# Tuning a nanobody against a DUF6504 protein

The target is a DUF6504 domain-containing protein from Micrococcaceae.

Target sequence: MSVDPSAHPAAATVWTTPAGAPERLVWCGRRFVVVAKPIAWMDRTSWWESPVRVAAGQAAQVVERPMWQVTAKALDNAELLIFDLAVSSGDQWPITAVYD

Starting nanobody: QVQLAESGGGLVQPGGSLRLSCSASGGSSDFLLMGWYRQAPGKQRELVASIDDMGGVTTNYADSVKGRFTISRDNVEKRVYLEMNNLKPEDTAVYYCNALWNYDEYWGQGTQVTVSS

Predicted starting complex, target first:
């Protein structure tokens, strides 16, 4: 089932390759494996439109933010979803869009 | 090039057991996901079982096979196994090995499992 980008998307827990590309993720308790080469770009708009799980007194405006689009297969039922992910310093990466 | 080869299929009576094996060559022991799918005549291919290494070894099973089938993995020999017990006629299908490596998905050519009623 597709998630509307305007519906408060959650973060995913993301594992990466040594080069930093997403390889596996968990979202809404469901485990996914990336099944196609991820697509990278830089988002030039601020990230304040995405939920901030922990507000460090400064909801920082990020002028340029690395992004990945991944095609991922759910391990429970083989569903394919496409995720737009914002790179984060931890393992919790904001999801900016989900497509089916 | 990654190649997957299935073995262990065959004809068995209801209530019987089979053990499928899938060997991987041309890749490495760092396959993220390995698993088994099946396709019966006139039906869509369906996931049977999968095993992954996300934060530890985790398995998944289709509801129709839970408690009867067991997936396991041998990283040293680069094999994945499907132990099928208490087989039923509805388990009759071609069984395909599946693996994910380096953002690609690979399939074996399939092995026939037939459970005669």
């Amino acid at each position: 089932m597709s998630v509307d980008p305007s519906a408060h998307p959650a973060a995913a827990t993301v594992w990466t390759t040594p080069a930093g590309a997403p390889e596996r993720l968990v979202w809404c308790g469901r485990r996914f494996v990336v099944v196609a080469k991820p697509i990278a770009w830089m988002d030039r708009t601020s990230w304040w439109e995405s939920p901030v799980r922990v507000a460090a007194g400064q909801a920082a405006q990020v002028v340029e933010r690395p992004m990945w689009q991944v095609t991922a297969k759910a391990l429970d039922n083989a569903e394919l979803l496409i995720f737009d992910l914002a790179v984060s310093s931890g393992d919790q990466w904001p999801i900016t869009a989900v497509y089916d | 090039q990654v190649q997957l080869a299935e073995s262990g299929g065959g004809l068995v009576q209801p209530g019987g057991s089979l053990r499928l094996s899938c060997s991987a060559s041309g890749g490495s022991s760092d396959f993220l996901l390995m698993g088994w799918y099946r396709q019966a005549p006139g039906k869509q291919r369906e996931l049977v079982a999968s095993i992954d290494d996300m934060g530890g070894v985790t398995t998944n099973y289709a509801d129709s096979v839970k408690g009867r089938f067991t997936i396991s993995r041998d990283n040293v020999e680069k094999r994945v196994y499907l132990e099928m017990n208490n087989l039923k006629p509805e388990d009759t299908a071609v069984y395909y090995c599946n693996a994910l490596w380096n953002y690609d998905e690979y399939w074996g050519q399939g092995t026939q499992v037939t459970v005669s009623s």

All structures and binding effects here are computed, not measured, and may be mistaken.

## Asp53→Trp

Q: What does Asp53→Trp do in the nanobody's CDR2 (numbering sequentially along each chain)?

A: Predicted affinity is lower. Asp53 has no steady contact with the target, and the tryptophan variant cannot be placed reliably, so contacts don't explain the drop. The starting design remains the parent.

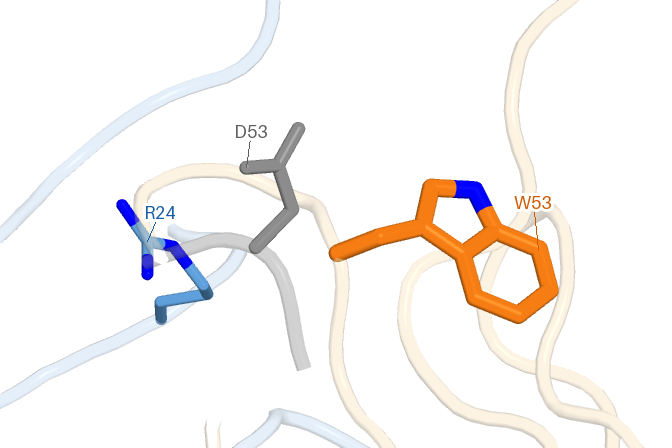
Asp53→Trp near target Arg24, with the old side chain gray, the new one orange and target residues blue. Dashes in these pictures mark polar contacts in a single prediction; some don't hold up in repeat predictions, and the text doesn't count them.

## Leu32→Arg and Tyr103→Ser

Q: How does Leu32→Arg in CDR1 combine with Tyr103→Ser in CDR3?

A: Predicted affinity is much lower, and the binding geometry becomes uncertain. In the parent, Leu32 rests against target Glu23, Arg24 and Val33. Tyr103 lies against target Pro22, Val34, Ala36, Lys37 and Pro38, hydrogen-bonding to the Pro22 backbone. Serine is probably too small to cover that patch, while arginine may repel Arg24.

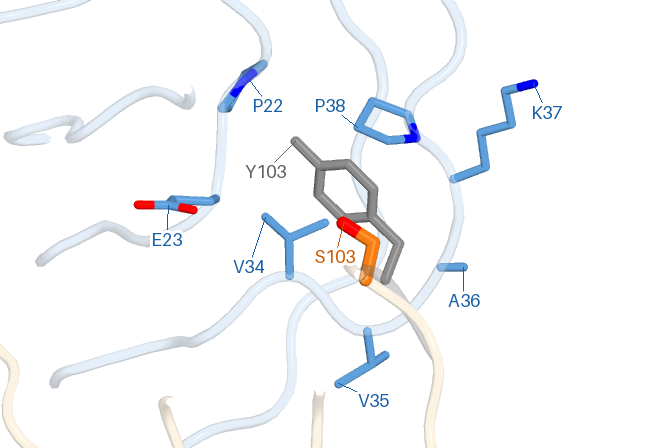
Tyr103→Ser with target Pro22, Glu23 and Val34 through Pro38.

## Tyr103→Arg and Glu105→Asp

Q: What about two CDR3 mutations, Tyr103→Arg and Glu105→Asp?

A: The pair gives much lower predicted affinity and no trustworthy model of the complex. Arginine replaces the tyrosine ring with a flexible, positive chain, plausibly a poor match for a largely nonpolar patch. Aspartate shortens the side chain that forms a salt bridge with target Lys73.

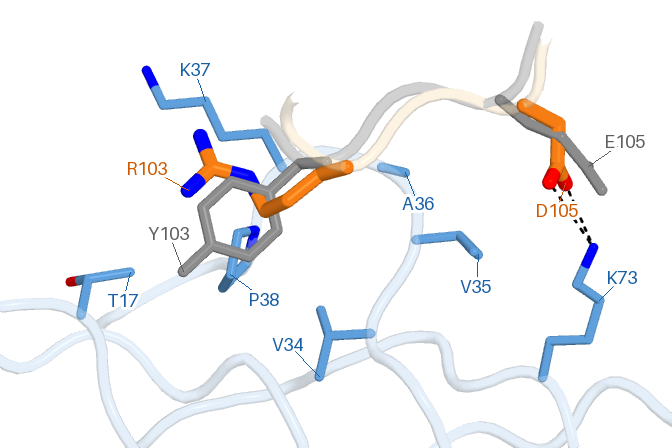
Tyr103→Arg and Glu105→Asp with target Thr17, Val34 through Pro38, and Lys73.

## Asp52→Gly and Gly55→Thr

Q: How does CDR2 respond to Asp52→Gly with Gly55→Thr?

A: Predicted affinity is far lower, with the nanobody's placement unresolved. Asp52 forms a salt bridge with target Arg31 and touches Leu75, and glycine has no side chain for either job. Gly55 only grazes target Arg24, but threonine could restrict the loop's backbone. Either mutation might be responsible.

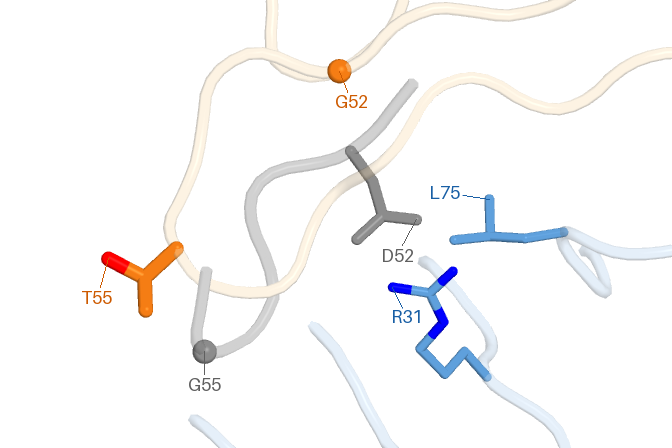
Asp52→Gly and Gly55→Thr with target Arg31 and Leu75.

## Asp104→Thr and Glu105→Asp

Q: What happens with Asp104→Thr and Glu105→Asp in CDR3?

A: Predicted affinity is about the same. Asp104 has no steady partner, and threonine merely brushes target Val35. Asp105 keeps the salt bridge to target Lys73, so either acid seems to serve. That points to Tyr103→Arg as the likelier problem in the earlier pair. The parent stays.

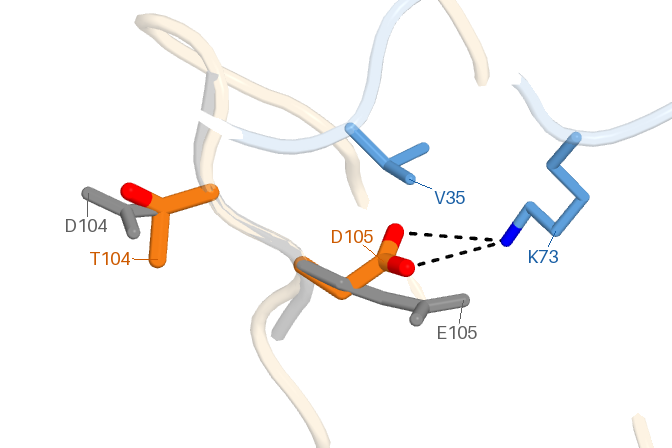
Asp104→Thr and Glu105→Asp with target Val35 and Lys73.

## Asp52→Asn and Thr58→Asn

Q: Where do Asp52→Asn and Thr58→Asn, both in CDR2, take the design?

A: To lower predicted affinity, with no dependable binding arrangement. Both original residues contact target Arg31. Asparagine resembles aspartate in shape but lacks its charge, so losing the salt bridge from position 52 is a plausible cause, though it isn't tested alone.

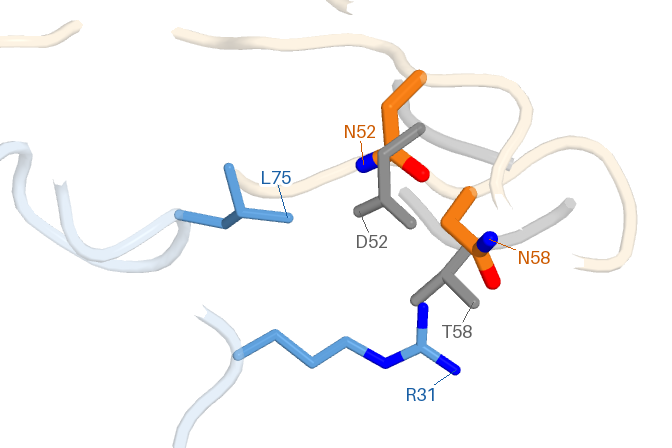
Asp52→Asn and Thr58→Asn with target Arg31 and Leu75.

## Ser50→Glu and Tyr103→Trp

Q: What follows from Ser50→Glu in CDR2 plus Tyr103→Trp?

A: Predicted affinity is lower, and the new contacts are too uncertain to read. Ser50 lightly touches target Leu75, a hydrophobic neighbor that may not welcome a charge. Tryptophan keeps position 103 aromatic, but is bulkier and lacks tyrosine's hydroxyl.

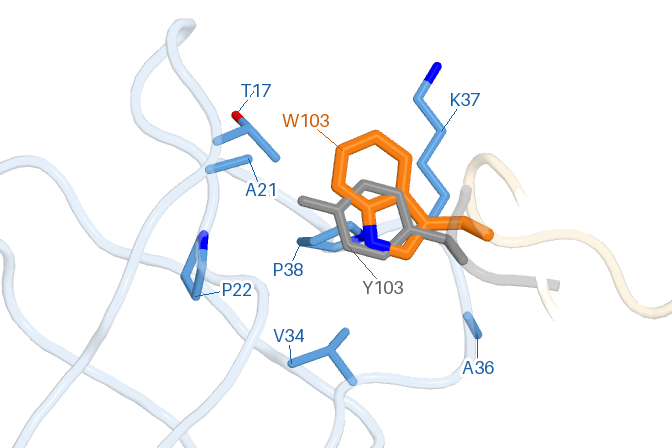
Tyr103→Trp with target Thr17, Ala21, Pro22, Val34 and Ala36 through Pro38.

## Asp52→Met and Glu105→Trp

Q: How does the nanobody fare with Asp52→Met and Glu105→Trp?

A: Its predicted affinity is much lower, and it settles into no clear position. Hydrophobic side chains replace the two acids that pair with target Arg31 and Lys73. Giving up both salt bridges is the likely cost.

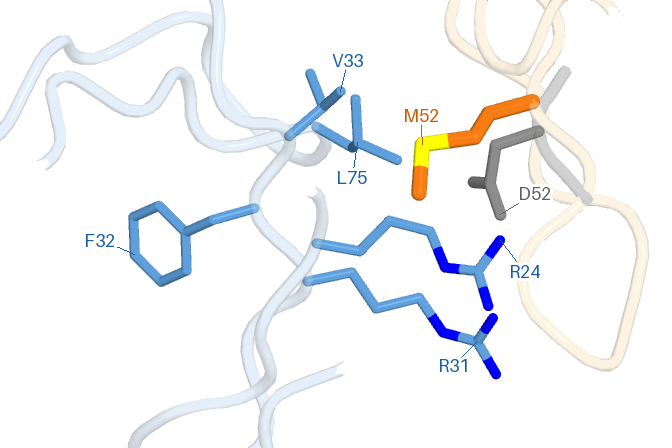
Asp52→Met with target Arg24, Arg31, Phe32, Val33 and Leu75.

## Tyr103→His

Q: What does Tyr103→His do alone?

A: It leaves predicted affinity far lower and the complex poorly defined. Histidine's smaller, more polar ring probably cannot reproduce tyrosine's fit against the target's prolines and Val34, or its hydrogen bond to the Pro22 backbone.

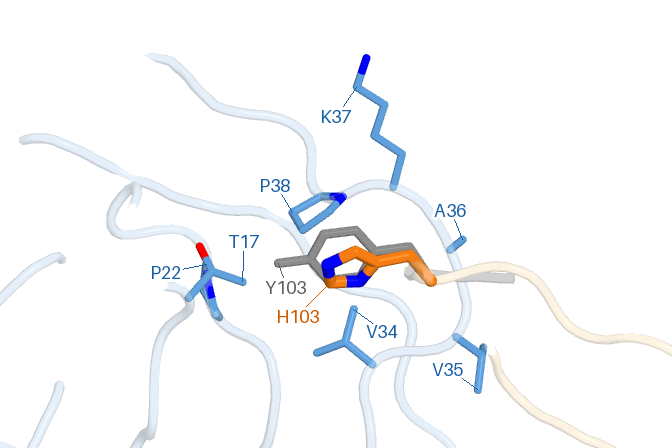
Tyr103→His with target Thr17, Pro22 and Val34 through Pro38.

## Met54→Trp and Thr58→Asn

Q: What is the effect of Met54→Trp with Thr58→Asn in CDR2?

A: Predicted affinity is higher. Met54 touches only target Arg24 and Arg31. Trp54 keeps those and adds Trp15, Leu25, Val26, Phe32, Val33 and Leu75, a hydrophobic surface well suited to a broad ring. Asn58 contacts Arg31 as threonine did, and the nanobody's Glu105 now also meets target Val35.

The contacts suggest tryptophan drives the gain, but neither mutation is isolated. Both carry forward into the new parent.

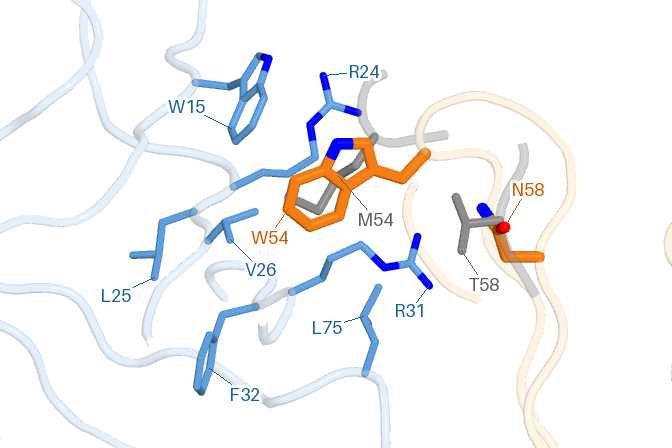
Met54→Trp and Thr58→Asn with target Trp15, Arg24 through Val26, Arg31, Phe32 and Leu75.

## Asp104→Glu

Q: What does Asp104→Glu, a slightly longer acid in CDR3, change?

A: The variant has higher predicted affinity and becomes the parent. Both side chains only skim target Val35, so the contacts offer no explanation.

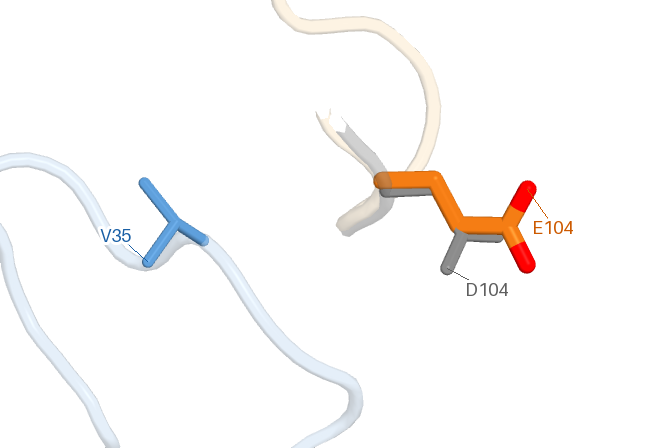
Asp104→Glu beside target Val35.

## Leu32→Ile and Val57→Pro

Q: How do Leu32→Ile in CDR1 and Val57→Pro in CDR2 compare with this parent?

A: Predicted affinity is essentially unchanged. Leu32 now contacts target Arg24 and Val33; isoleucine, similarly hydrophobic, keeps both and adds Glu23. Position 57 has no steady contact either way. The nanobody's Asp53 gains a salt bridge to target Arg24, without net benefit. Neither mutation is kept.

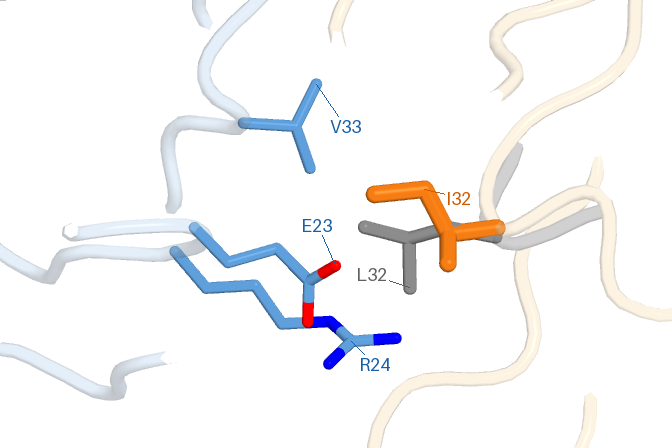
Leu32→Ile with target Glu23, Arg24 and Val33.

## Tyr103→Ser

Q: What does Tyr103→Ser do by itself?

A: Predicted affinity is lower. In this parent, Tyr103 nestles against target Thr17, Pro22, Val34 and Ala36 through Pro38, and hydrogen-bonds to the backbones of Ala21 and Pro22. Its own backbone bonds to that of Ala36. Serine retains only that backbone bond and the Val34 contact, suggesting that the lost ring and its polar contacts matter.

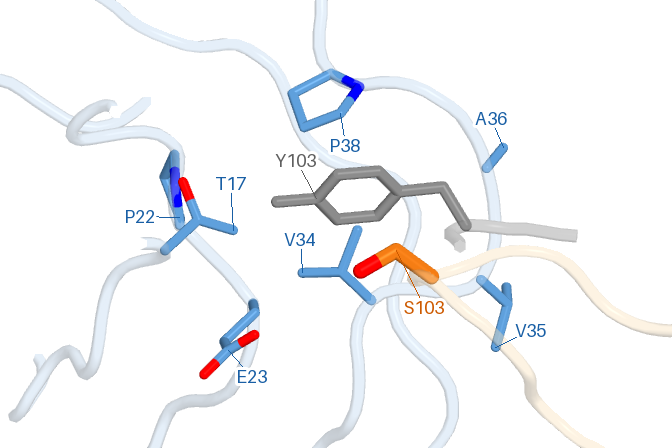
Tyr103→Ser with target Thr17, Pro22, Glu23, Val34 through Ala36, and Pro38.

## Leu32→Glu and Tyr103→Trp

Q: What comes of pairing Leu32→Glu with Tyr103→Trp?

A: Much lower predicted affinity. Glu32 gives up leucine's packing and sits near target Glu23, where like charges probably repel. Trp103 covers much of tyrosine's patch, trading Pro22 for Glu23, but makes none of its hydrogen bonds. The nanobody's Glu105 also loses target Val35, and a salt bridge from Asp53 to target Arg24 fails to compensate.

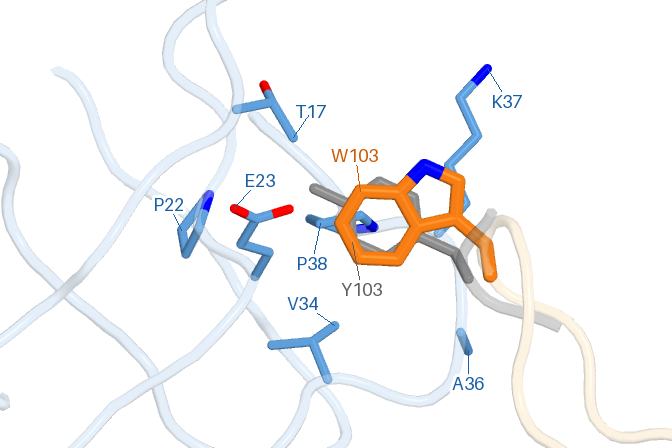
Tyr103→Trp with target Thr17, Pro22, Glu23, Val34 and Ala36 through Pro38.

## Leu33→Phe and Tyr103→Trp

Q: And if Tyr103→Trp comes with Leu33→Phe in CDR1?

A: Predicted affinity is again far lower. Phe33 touches target Leu75, as leucine did. Trp103 keeps most contacts, including hydrogen bonds to target Pro22 and Ala36, but loses the one to Ala21. Elsewhere, Trp54 loses target Val33, and framework Asn60 loses its hydrogen bond to the target's Leu75 backbone. The added bulk may unsettle the wider fit.

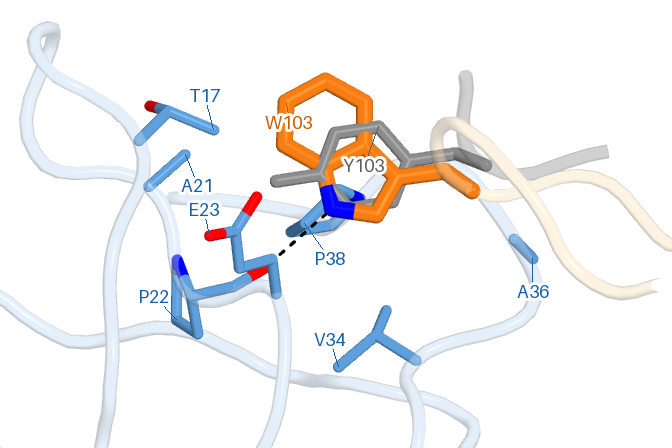
Tyr103→Trp with target Thr17, Ala21 through Glu23, Val34, Ala36 and Pro38.

## Ser50→Ala and Tyr103→Leu

Q: How does Ser50→Ala with Tyr103→Leu turn out?

A: Predicted affinity is far below the parent's. Ala50 loses serine's faint contact with target Leu75. Leu103 touches target Thr17, Glu23, Val34 and Pro38 and keeps the backbone bond to Ala36, but cannot hydrogen-bond to Ala21 or Pro22. Hydrophobicity alone seems insufficient here, although Ala50 may share the blame.

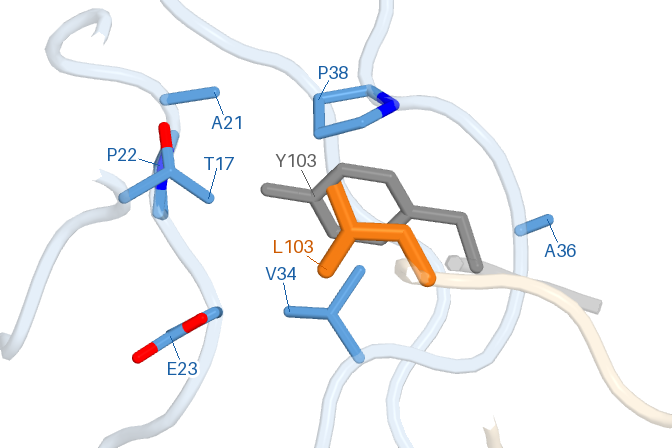
Tyr103→Leu with target Thr17, Ala21 through Glu23, Val34, Ala36 and Pro38.

## The resulting design

The best design carries Met54→Trp, Thr58→Asn and Asp104→Glu. Its predicted affinity is much higher than the starting nanobody's, and its modelled interface is moderately confident.

Final sequence: QVQLAESGGGLVQPGGSLRLSCSASGGSSDFLLMGWYRQAPGKQRELVASIDDWGGVNTNYADSVKGRFTISRDNVEKRVYLEMNNLKPEDTAVYYCNALWNYEEYWGQGTQVTVSS

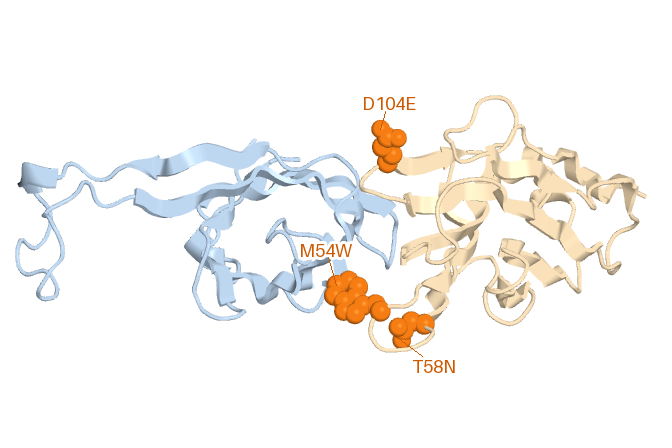
The final complex, with the target pale blue, the nanobody pale orange and the mutated side chains as orange spheres.

## What this target wants

The predictions favor two aromatic anchors on the binder. Tyr103 combines a flat ring against the target's Pro22 and Val34–Pro38 region with backbone-directed hydrogen bonds, and every variant replacing it has lower predicted affinity. Trp54, introduced alongside Asn58, covers the hydrophobic surface around target Trp15, Val26 and Phe32.

They also favor acids facing the target's positive charges: Asp52 for Arg31, and glutamate or aspartate at 105 for Lys73. Leucine or isoleucine suits position 32, and glutamate is preferred to aspartate at 104, for unclear reasons. In the final model, the binder's Leu33, Tyr37, Leu47, Asn60 and Asn98 support the target's Lys73–Ala78 stretch, while Leu100 meets target Val33 and Val35, though their individual contributions are untested.

The predictions argue against replacing Tyr103 or putting tryptophan at 53. On the evidence of paired mutations, they also discourage neutralizing the acids at 52 and 105, or placing a charge at 32 or 50.